# Minibinder mutations at the interface with ribonuclease VapC

The target was ribonuclease VapC from Solirubrobacterales.

Target sequence: MKRLLFDTNVFVYAMGRPHPLREPCIALLEDLVRSELHGEVSADLLQEFCHQRHRQTRDRARAAADARDLADIVTVHDVTRADAHMGLDLYAESARLDPTDALFAATALRRGIDTIISADRAFEGIPGLRRVDPLDEPAVAALRDL

Starting binder sequence: RRDFLKRIAFFLKHRFYSVYDLNPAGRRAFESVFRALDARIDSFAGLSDDELFDRVVSIFEDIYDRYRR

A model of the two together, with the target as the first chain:
């Protein structure tokens, strides 16, 4: 199965209020639950997601439980020093990546993952890494066949 | 099989996340049906994982549509 790194925004849109990205991201979440796609994340995604879930629910216990449940449907990678150093290099050289996005890109690149699922165009133009937009239905459909 | 049900439970909680806006009767119905399914998961041995997923989602979509607001 093709290895795919997921950005936090996929899960935040899937679980948030109405938005054009909500239903496409729900479909991706369904694909992960049904094992139609194989998803991988950096461990620090869980903390970012927990923060966003707390903002949405105002419930600390629910936010933590939701993040733990998310960890059960994706592969979670430890954040290593080498990941952090590459992420800092990418951040320093990019006009658009924030430090968290740069770490996600480094996590993918260092593991030979060439594809990140994200609504954020900041991932465009990173050598060796292709962004798939959740709104790009043909691109998402092609991933299910791999 | 229980791991698959846990993944379905996660999906249902977040597909129907706005269900925390459901009235208390709707929330109880949601939880009651899920508990009944969990208690009887082994009785679905004749269903594929896809068939089980679709059946469970269909049941909860009906609950969500009835009790939204």
């Amino acid at each position: 199965m093709k290895r795919l790194l997921f950005d936090t925004n996929v899960f935040v849109y899937a679980m948030g209020r109405p938005h054009p990205l909500r239903e496409p991201c729900i479909a991706l979440l369904e694909d992960l639950v049904r094992s139609e796609l194989h998803g991988e994340v950096s461990a620090d995604l869980l903390q970012e997601f927990c923060h966003q879930r707390h903002r949405q629910t105002r419930d600390r216990a629910r936010a933590a439980a939701d993040a733990r449940d998310l960890a059960d449907i994706v592969t979670v990678h430890d954040v290593t020093r080498a990941d952090a150093h590459m992420g800092l290099d990418l951040y320093a050289e990019s006009a658009r990546l924030d430090p968290t996005d740069a770490l996600f890109a480094a996590t993918a690149l260092r593991r030979g993952i060439d594809t990140i699922i994200s609504a954020d165009r900041a991932f465009e133009g990173i050598p060796g890494l292709r962004r798939v937009d959740p709104l790009d239905e043909p691109a998402v459909a092609a991933l299910r066949d791999l | 099989r229980r791991d698959f049900l846990k993944r379905i439970a996660f999906f249902l909680k977040h597909r129907f996340y706005s269900v925390y806006d459901l009235n208390p009767a709707g929330r109880r119905a949601f939880e009651s049906v899920f508990r009944a399914l969990d208690a009887r998961i082994d009785s679905f041995a004749g269903l594929s994982d896809d068939e089980l997923f679709d059946r469970v989602v269909s049941i909860f979509e009906d609950i969500y549509d009835r009790y939204r607001r």

Nothing here was measured; all structures and outcomes are computed predictions.

## Binder helix 1 and the target surface around Leu29

Trial 1 made Arg7Lys/Phe11Asn in binder helix 1. Arg7 had hydrogen-bonded to the backbone of target Val33 and rested against Val33 and Ile73, while Phe11 had covered target Ile26, Leu29, Glu30 and Val33. The model indicated greatly impaired binding, so the starting design remained the parent sequence. The variant could not be placed reliably. A small polar asparagine probably suited this largely nonpolar patch poorly, although the two mutations were not separated.

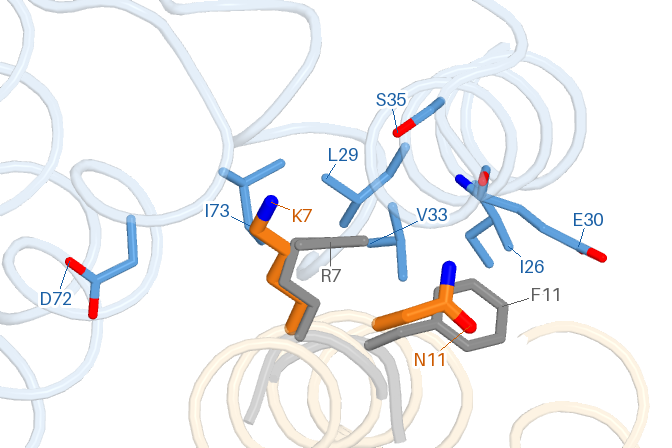
Arg7Lys/Phe11Asn, with old side chains in gray, new ones in orange and target residues, including Ile26, Leu29, Glu30 and Val33, in blue. The close-ups each come from a single predicted structure, whose polar contacts are dashed; only those that persist from model to model count as bonds in the text.

Trial 2 introduced Lys6Ala/Arg15Lys. Binder Lys6 had formed a salt bridge with target Asp72, and Arg15 a backbone hydrogen bond to target Arg22. The pair was predicted to leave the binder holding the target less tightly, and was dropped. No dependable arrangement of the complex emerged. Removing the salt bridge was a plausible cost, but neither mutation was tested alone.

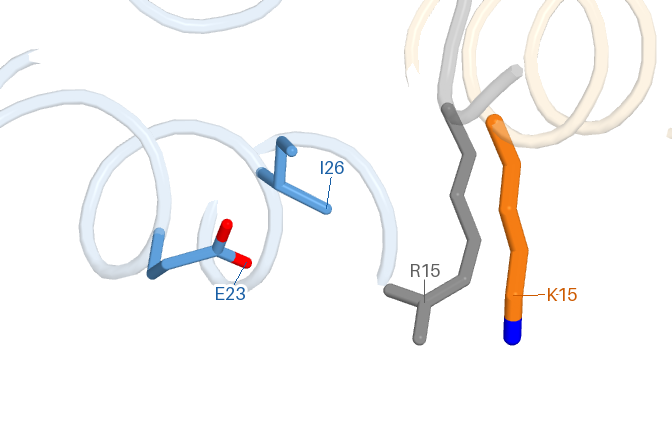
Arg15Lys beside target Glu23 and Ile26.

Trial 3 tested His14Val/Glu31Tyr. Binder His14 had lain against target Met15 and Leu29, whereas Glu31, in helix 3, had no lasting contact. The modelled interaction benefited, and both mutations entered the parent sequence. Val14 nestled among target Ala14, Met15, Ile26 and Leu29 and made a backbone hydrogen bond to Arg22, which binder Arg15 no longer did. Tyr31 only grazed target Arg62, and binder Arg27 settled against that residue. Valine plausibly matched its hydrophobic surroundings better than histidine, though the credit could not be divided.

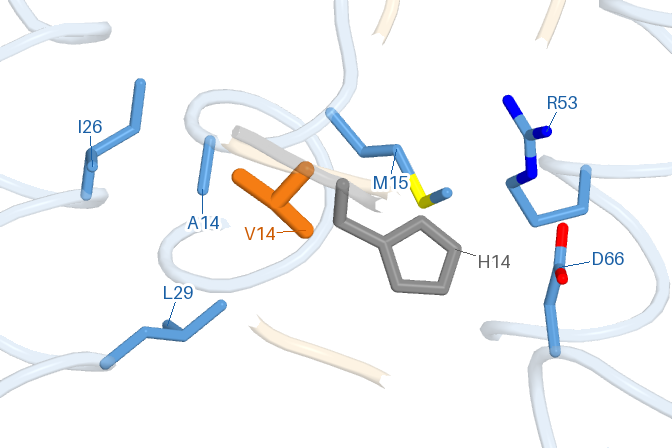
His14Val with target residues including Ala14, Met15, Ile26 and Leu29.

Trial 4 made Arg15Gly at the end of helix 1, where the arginine now only brushed target Arg22. The prediction marked this as a much worse binder, and it was discarded. With no trustworthy placement, contacts could not explain the result. Glycine's flexibility may have loosened the helix end that positioned binder Val14.

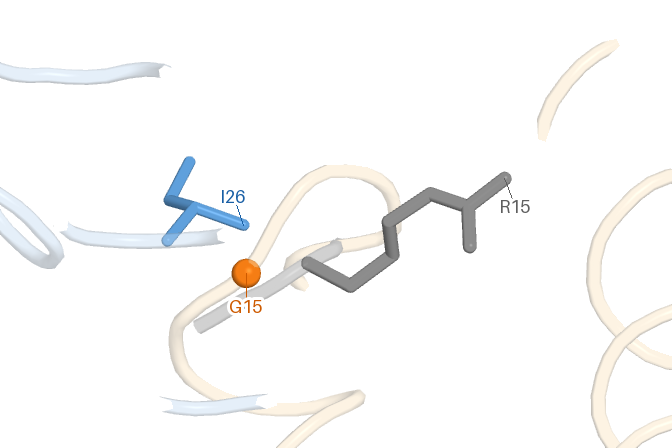
Arg15Gly near target Ile26.

## The target surfaces around Arg62 and Val33

Trial 5 combined Tyr20His/Asp21Asn/Phe53Val. In binder helix 2, Tyr20 had hydrogen-bonded to target Asp66, and Asp21 had formed salt bridges with target Arg53 and Arg62. Phe53, in helix 4, had leaned on target Glu30, Val33 and Arg34. The computed effect on binding was a large reduction relative to the parent sequence, which was retained. The bound geometry was uncertain. Removing a charge and shrinking aromatic side chains may have weakened separate parts of the interface at once.

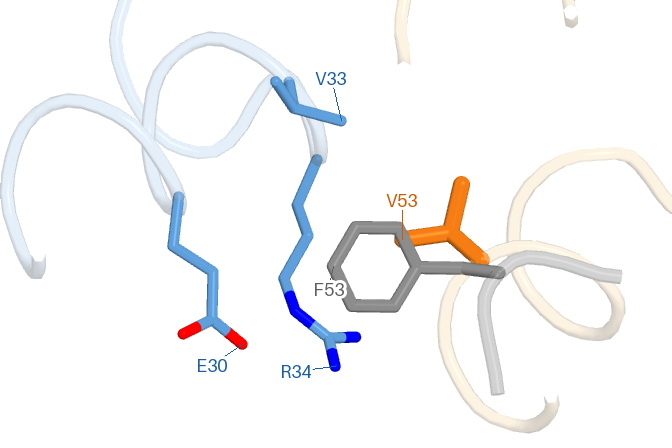
Phe53Val beside target Glu30, Val33 and Arg34.

Trial 6 introduced Arg7Tyr. The arginine had hydrogen-bonded to target Ser35 and the backbone of Leu32 and Val33, while lying along Val33 and Ile73. Model output showed severely impaired binding, and the mutation was not kept. No reliable complex was obtained. A rigid ring probably fitted poorly where a flexible, positively charged chain could approach the carbonyls at the end of a target helix.

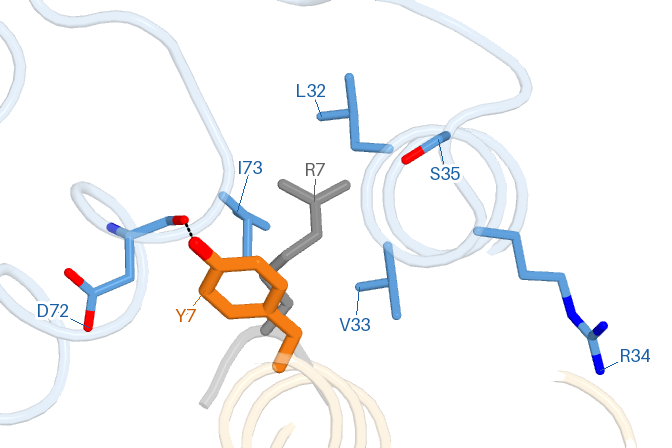
Arg7Tyr with target residues including Leu32, Val33, Ser35 and Ile73.

Trial 7 tested Ile8Val/Asp21Ser/Arg27Ile. Binder Ile8 had skimmed target Val33, Asp21 had paired with target Arg53 and Arg62, and Arg27 had touched Arg62 despite their like charges. The set was expected to leave the binder less tightly bound, and the parent sequence stood. Val8 still skimmed Val33, Ser21 scarcely reached Arg62, Ile27 had no stable contact, and binder Phe10 lost target Phe49. Losing the salt bridges probably outweighed any relief of charge repulsion.

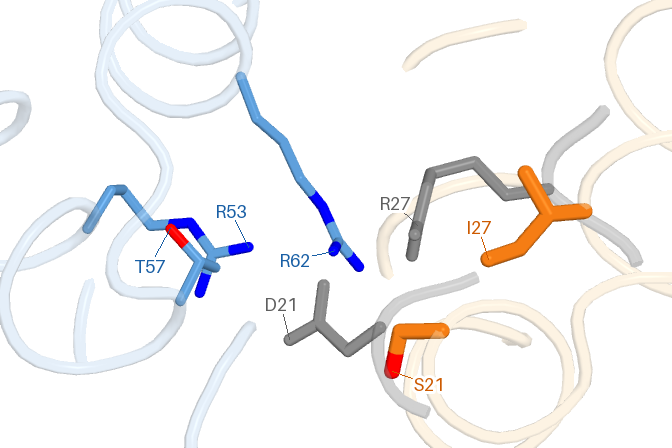
Asp21Ser/Arg27Ile with target Arg53, Thr57 and Arg62.

## Binder helix 2 and the target's Met15 loop

Trial 8 made Tyr17Trp in helix 2, where the tyrosine had made only glancing contact with target Met15, Gly16, Arg17 and Arg22. The predicted interaction benefited, and Trp17 joined the parent sequence. It lay against the target's Met15, Gly16 and Arg17 loop, and binder Tyr20 gained contact with target Arg62. The larger indole ring likely covered loop surface that tyrosine could hardly reach.

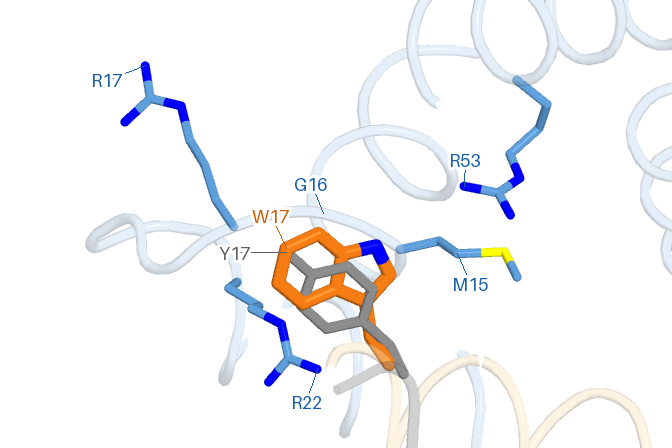
Tyr17Trp with target residues including Met15, Gly16 and Arg17.

Trial 9 introduced Asp21Trp, replacing the binder's salt-bridge partner for target Arg53 and Arg62. The variant was predicted to be a worse binder and was set aside. Trp21 rested on Arg62, but binder Trp17 and Tyr20 both lost target Met15, and Tyr20 lost its hydrogen bond to target Asp66. Bulk apparently could not replace a negative charge beside these arginines, consistent with the earlier variants containing serine or asparagine.

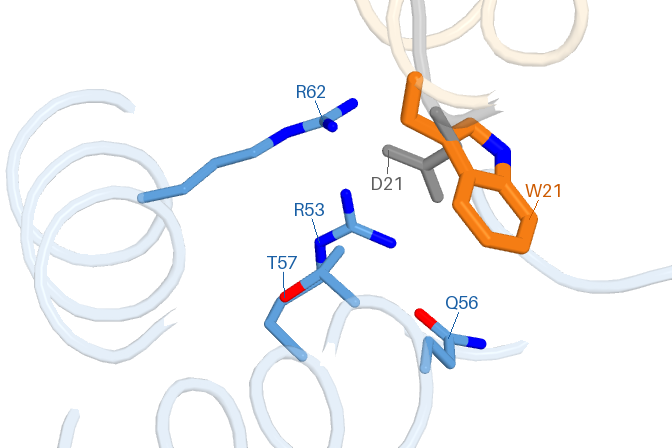
Asp21Trp with target Arg53, Gln56, Thr57 and Arg62.

Trial 10 combined Ile8Leu/Val14Tyr/Arg15Phe. Binder Ile8 had lightly touched target Val33, and Val14 had sat among target Ala14, Met15, Ile26 and Leu29, with a backbone hydrogen bond to Arg22. Arg15 had by then formed a salt bridge with target Glu23. Judged against the parent sequence, predicted binding fell sharply, and nothing was carried forward. The model found no convincing placement. Tyrosine may have been too large for the space valine occupied, but the other mutations could also have contributed.

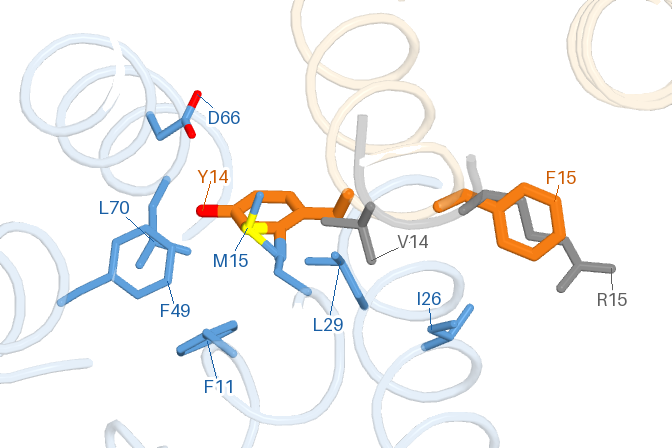
Val14Tyr/Arg15Phe with target residues including Met15, Ile26, Leu29 and Phe49.

## Binder helix 4 and the target surface around Asp66

Trial 11 tested Asp65Leu in binder helix 4, where the aspartate had no persistent target contact. The model reported improved binding, and Leu65 was added to the parent sequence. Leucine made no steady contact either. Elsewhere, binder Ile8 closed onto target Val33, while Phe4 eased away from Val33 and Arg7 from target Ile73. These shifts did not explain the gain; leucine's greater helix propensity may have steadied the binder.

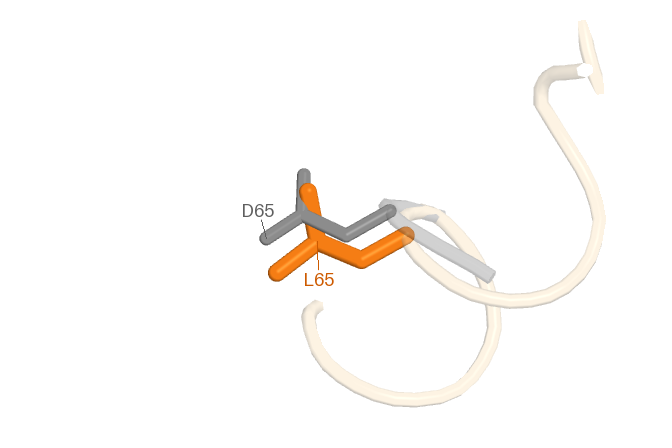
Asp65Leu, with no target residue close enough to be drawn.

Trial 12 made Tyr20Pro. The tyrosine had contacted target Met15, Arg62 and Asp66 and hydrogen-bonded to Asp66. By prediction, the mutation left the binder far less tightly bound, and it was rejected. Pro20 did not engage the target consistently, and helix 1 contacts rearranged, with binder Phe10 losing target Phe49 and Lys13 losing target Met15. Proline lacks both the aromatic ring and the hydroxyl, and it may also have distorted helix 2.

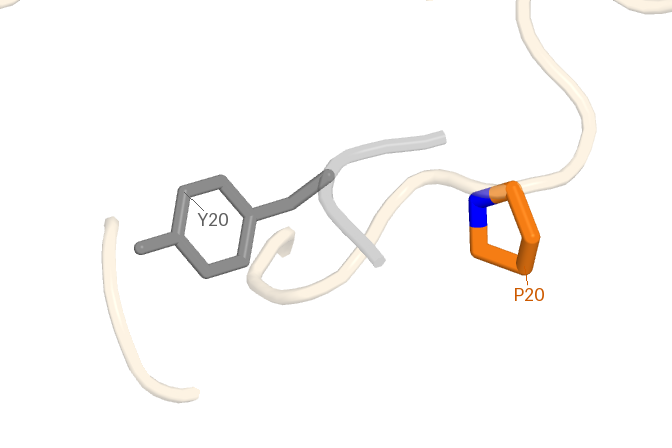
Tyr20Pro, with the old binder laid onto the new pose and no target residue near enough to be drawn.

Trial 13 introduced Lys13Tyr in helix 1. The lysine had touched target Met15 and formed salt bridges with Asp66 and Asp69. The computed interaction suffered greatly, so Lys13 stayed. Tyr13 contacted target Met15 and Asp66 and hydrogen-bonded to Arg53 and Asp66, while binder Arg7 lost its hydrogen bonds to the target backbone. Neutral hydrogen bonds were probably a poor exchange for a positive charge beside this acidic patch.

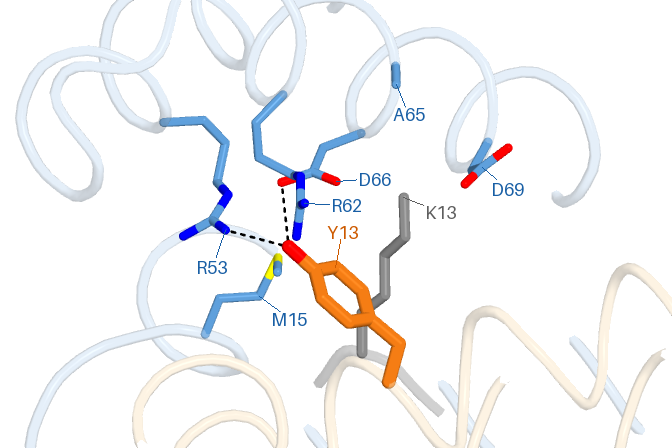
Lys13Tyr with target residues including Met15, Arg53, Asp66 and Asp69.

## Binder helix 1 against target Glu30 and Val33

Trial 14 tested Arg7Lys/Ser18Leu/Val19Ala. Binder Arg7 had hydrogen-bonded to the backbone of target Leu32 and Val33, while Ser18 and Val19, in helix 2, had no regular partners. The model classed the variant as a worse binder, and it was dropped. Lys7 rested on Val33 without those bonds, Leu18 grazed target Met15 and Arg53, and Ala19 grazed target Arg22. Binder Trp17 lost target Arg17, so helix 2 may have been disturbed, but no single mutation could be blamed.

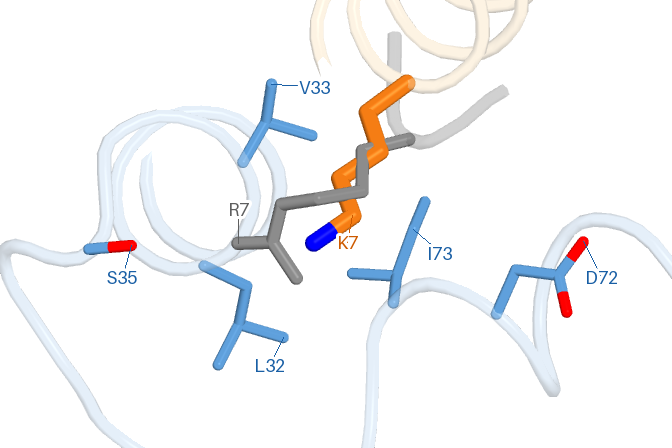
Arg7Lys with target residues including Leu32, Val33 and Ile73.

Trial 15 combined Phe4Tyr/Phe11Tyr/Trp17Val. Binder Phe4 had just reached target Val33, Phe11 had lain on target Leu29 and Glu30, and Trp17 had covered the target loop from Met15 to Arg17. Model output pointed to strongly impaired binding, leaving the parent sequence unchanged. Tyr4 settled on Val33 and Tyr11 hydrogen-bonded to Glu30, but Val17 had left the loop and only brushed target Arg62. Given trial 8, losing the tryptophan was a likely cost, though it was not isolated here.

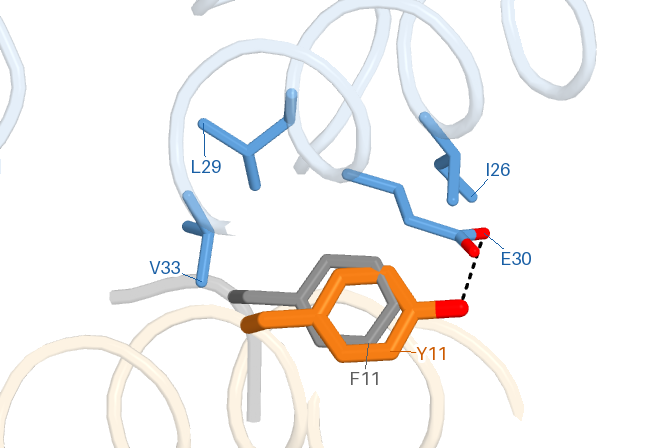
Phe11Tyr with target Ile26, Leu29, Glu30 and Val33.

Trial 16 made Phe11Met, replacing the ring that lay against target Leu29 and Glu30. The predicted effect, judged against the parent sequence, was a large reduction in binding, and Phe11 was retained. Met11 touched the same residues, and binder Arg15 even gained a salt bridge with target Glu30, so the contacts offered little explanation. This surface may have favored a flat, rigid ring over a flexible chain.

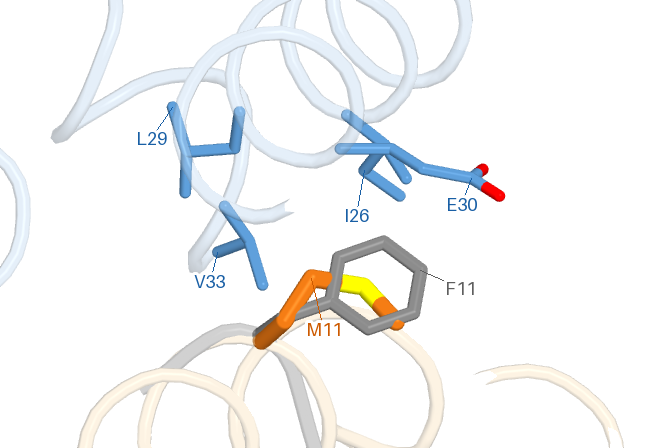
Phe11Met with target Ile26, Leu29, Glu30 and Val33.

Trial 17 introduced Arg7Lys/Phe11Tyr/Arg15Lys. Binder Arg7 had bonded to the backbone of target Leu32 and Val33, Phe11 had rested on target Leu29 and Glu30, and Arg15 had faintly touched target Arg22. The modelled interaction benefited, and all three mutations were kept. Lys7 lay along target Val33 and Ile73, Tyr11 preserved the ring's contacts while hydrogen-bonding to Glu30, and Lys15 made a backbone hydrogen bond to Arg22. Binder Phe10 also gained target Asp66 and Ile73. Adding a hydroxyl without sacrificing the ring plausibly helped, but the gain belonged to the set. Each mutation had earlier appeared in a losing combination, suggesting that its companions mattered.

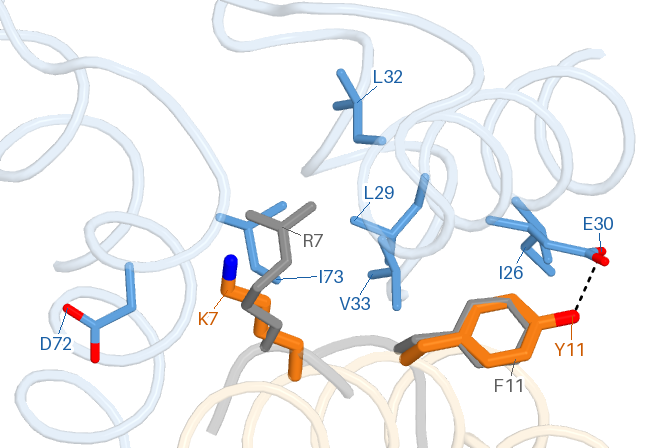
Arg7Lys/Phe11Tyr with target residues including Leu29, Glu30, Val33 and Ile73.

## The whole interface

The best design overall came from trial 17 and carried Arg7Lys/Phe11Tyr/His14Val/Arg15Lys/Tyr17Trp/Glu31Tyr/Asp65Leu. It was predicted to bind far better than the starting design, with a confidently modelled interface.

Final binder sequence: RRDFLKKIAFYLKVKFWSVYDLNPAGRRAFYSVFRALDARIDSFAGLSDDELFDRVVSIFEDIYLRYRR

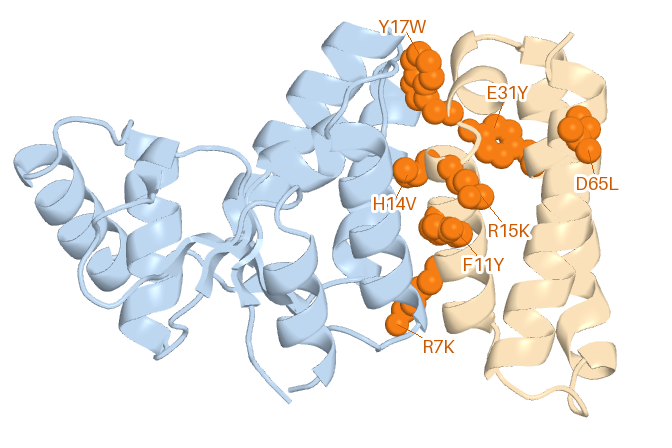
The final complex, with the target in pale blue, the binder in pale orange and side chains that differ from the start as orange spheres.

The predictions favored a binder whose helix 1 presented a hydrophobic face to target Met15, Leu29, Val33 and Ile73. Binder Phe10 lay at its center, although it was never mutated. The preferred side chains were an aromatic ring at position 11, with tyrosine able to bond to target Glu30, a compact nonpolar residue at 14, and lysine or arginine at 7 and 15. In helix 2, tryptophan at 17 was favored for covering the target's Met15 loop.

Around this core, the predictions favored complementary polar groups: binder Lys13 facing target Asp69, Tyr20 bonding to target Asp66, and Asp21 pairing with target Arg53 and Arg62. Binder Asp50 and Phe53 held target Arg34, though neither was tested alone. Single mutations argued against tyrosine at 7 or 13, methionine at 11, glycine at 15, proline at 20 and tryptophan at 21. In general, the predictions disfavored trading salt bridges for aromatic bulk or placing helix-breaking residues along the interface.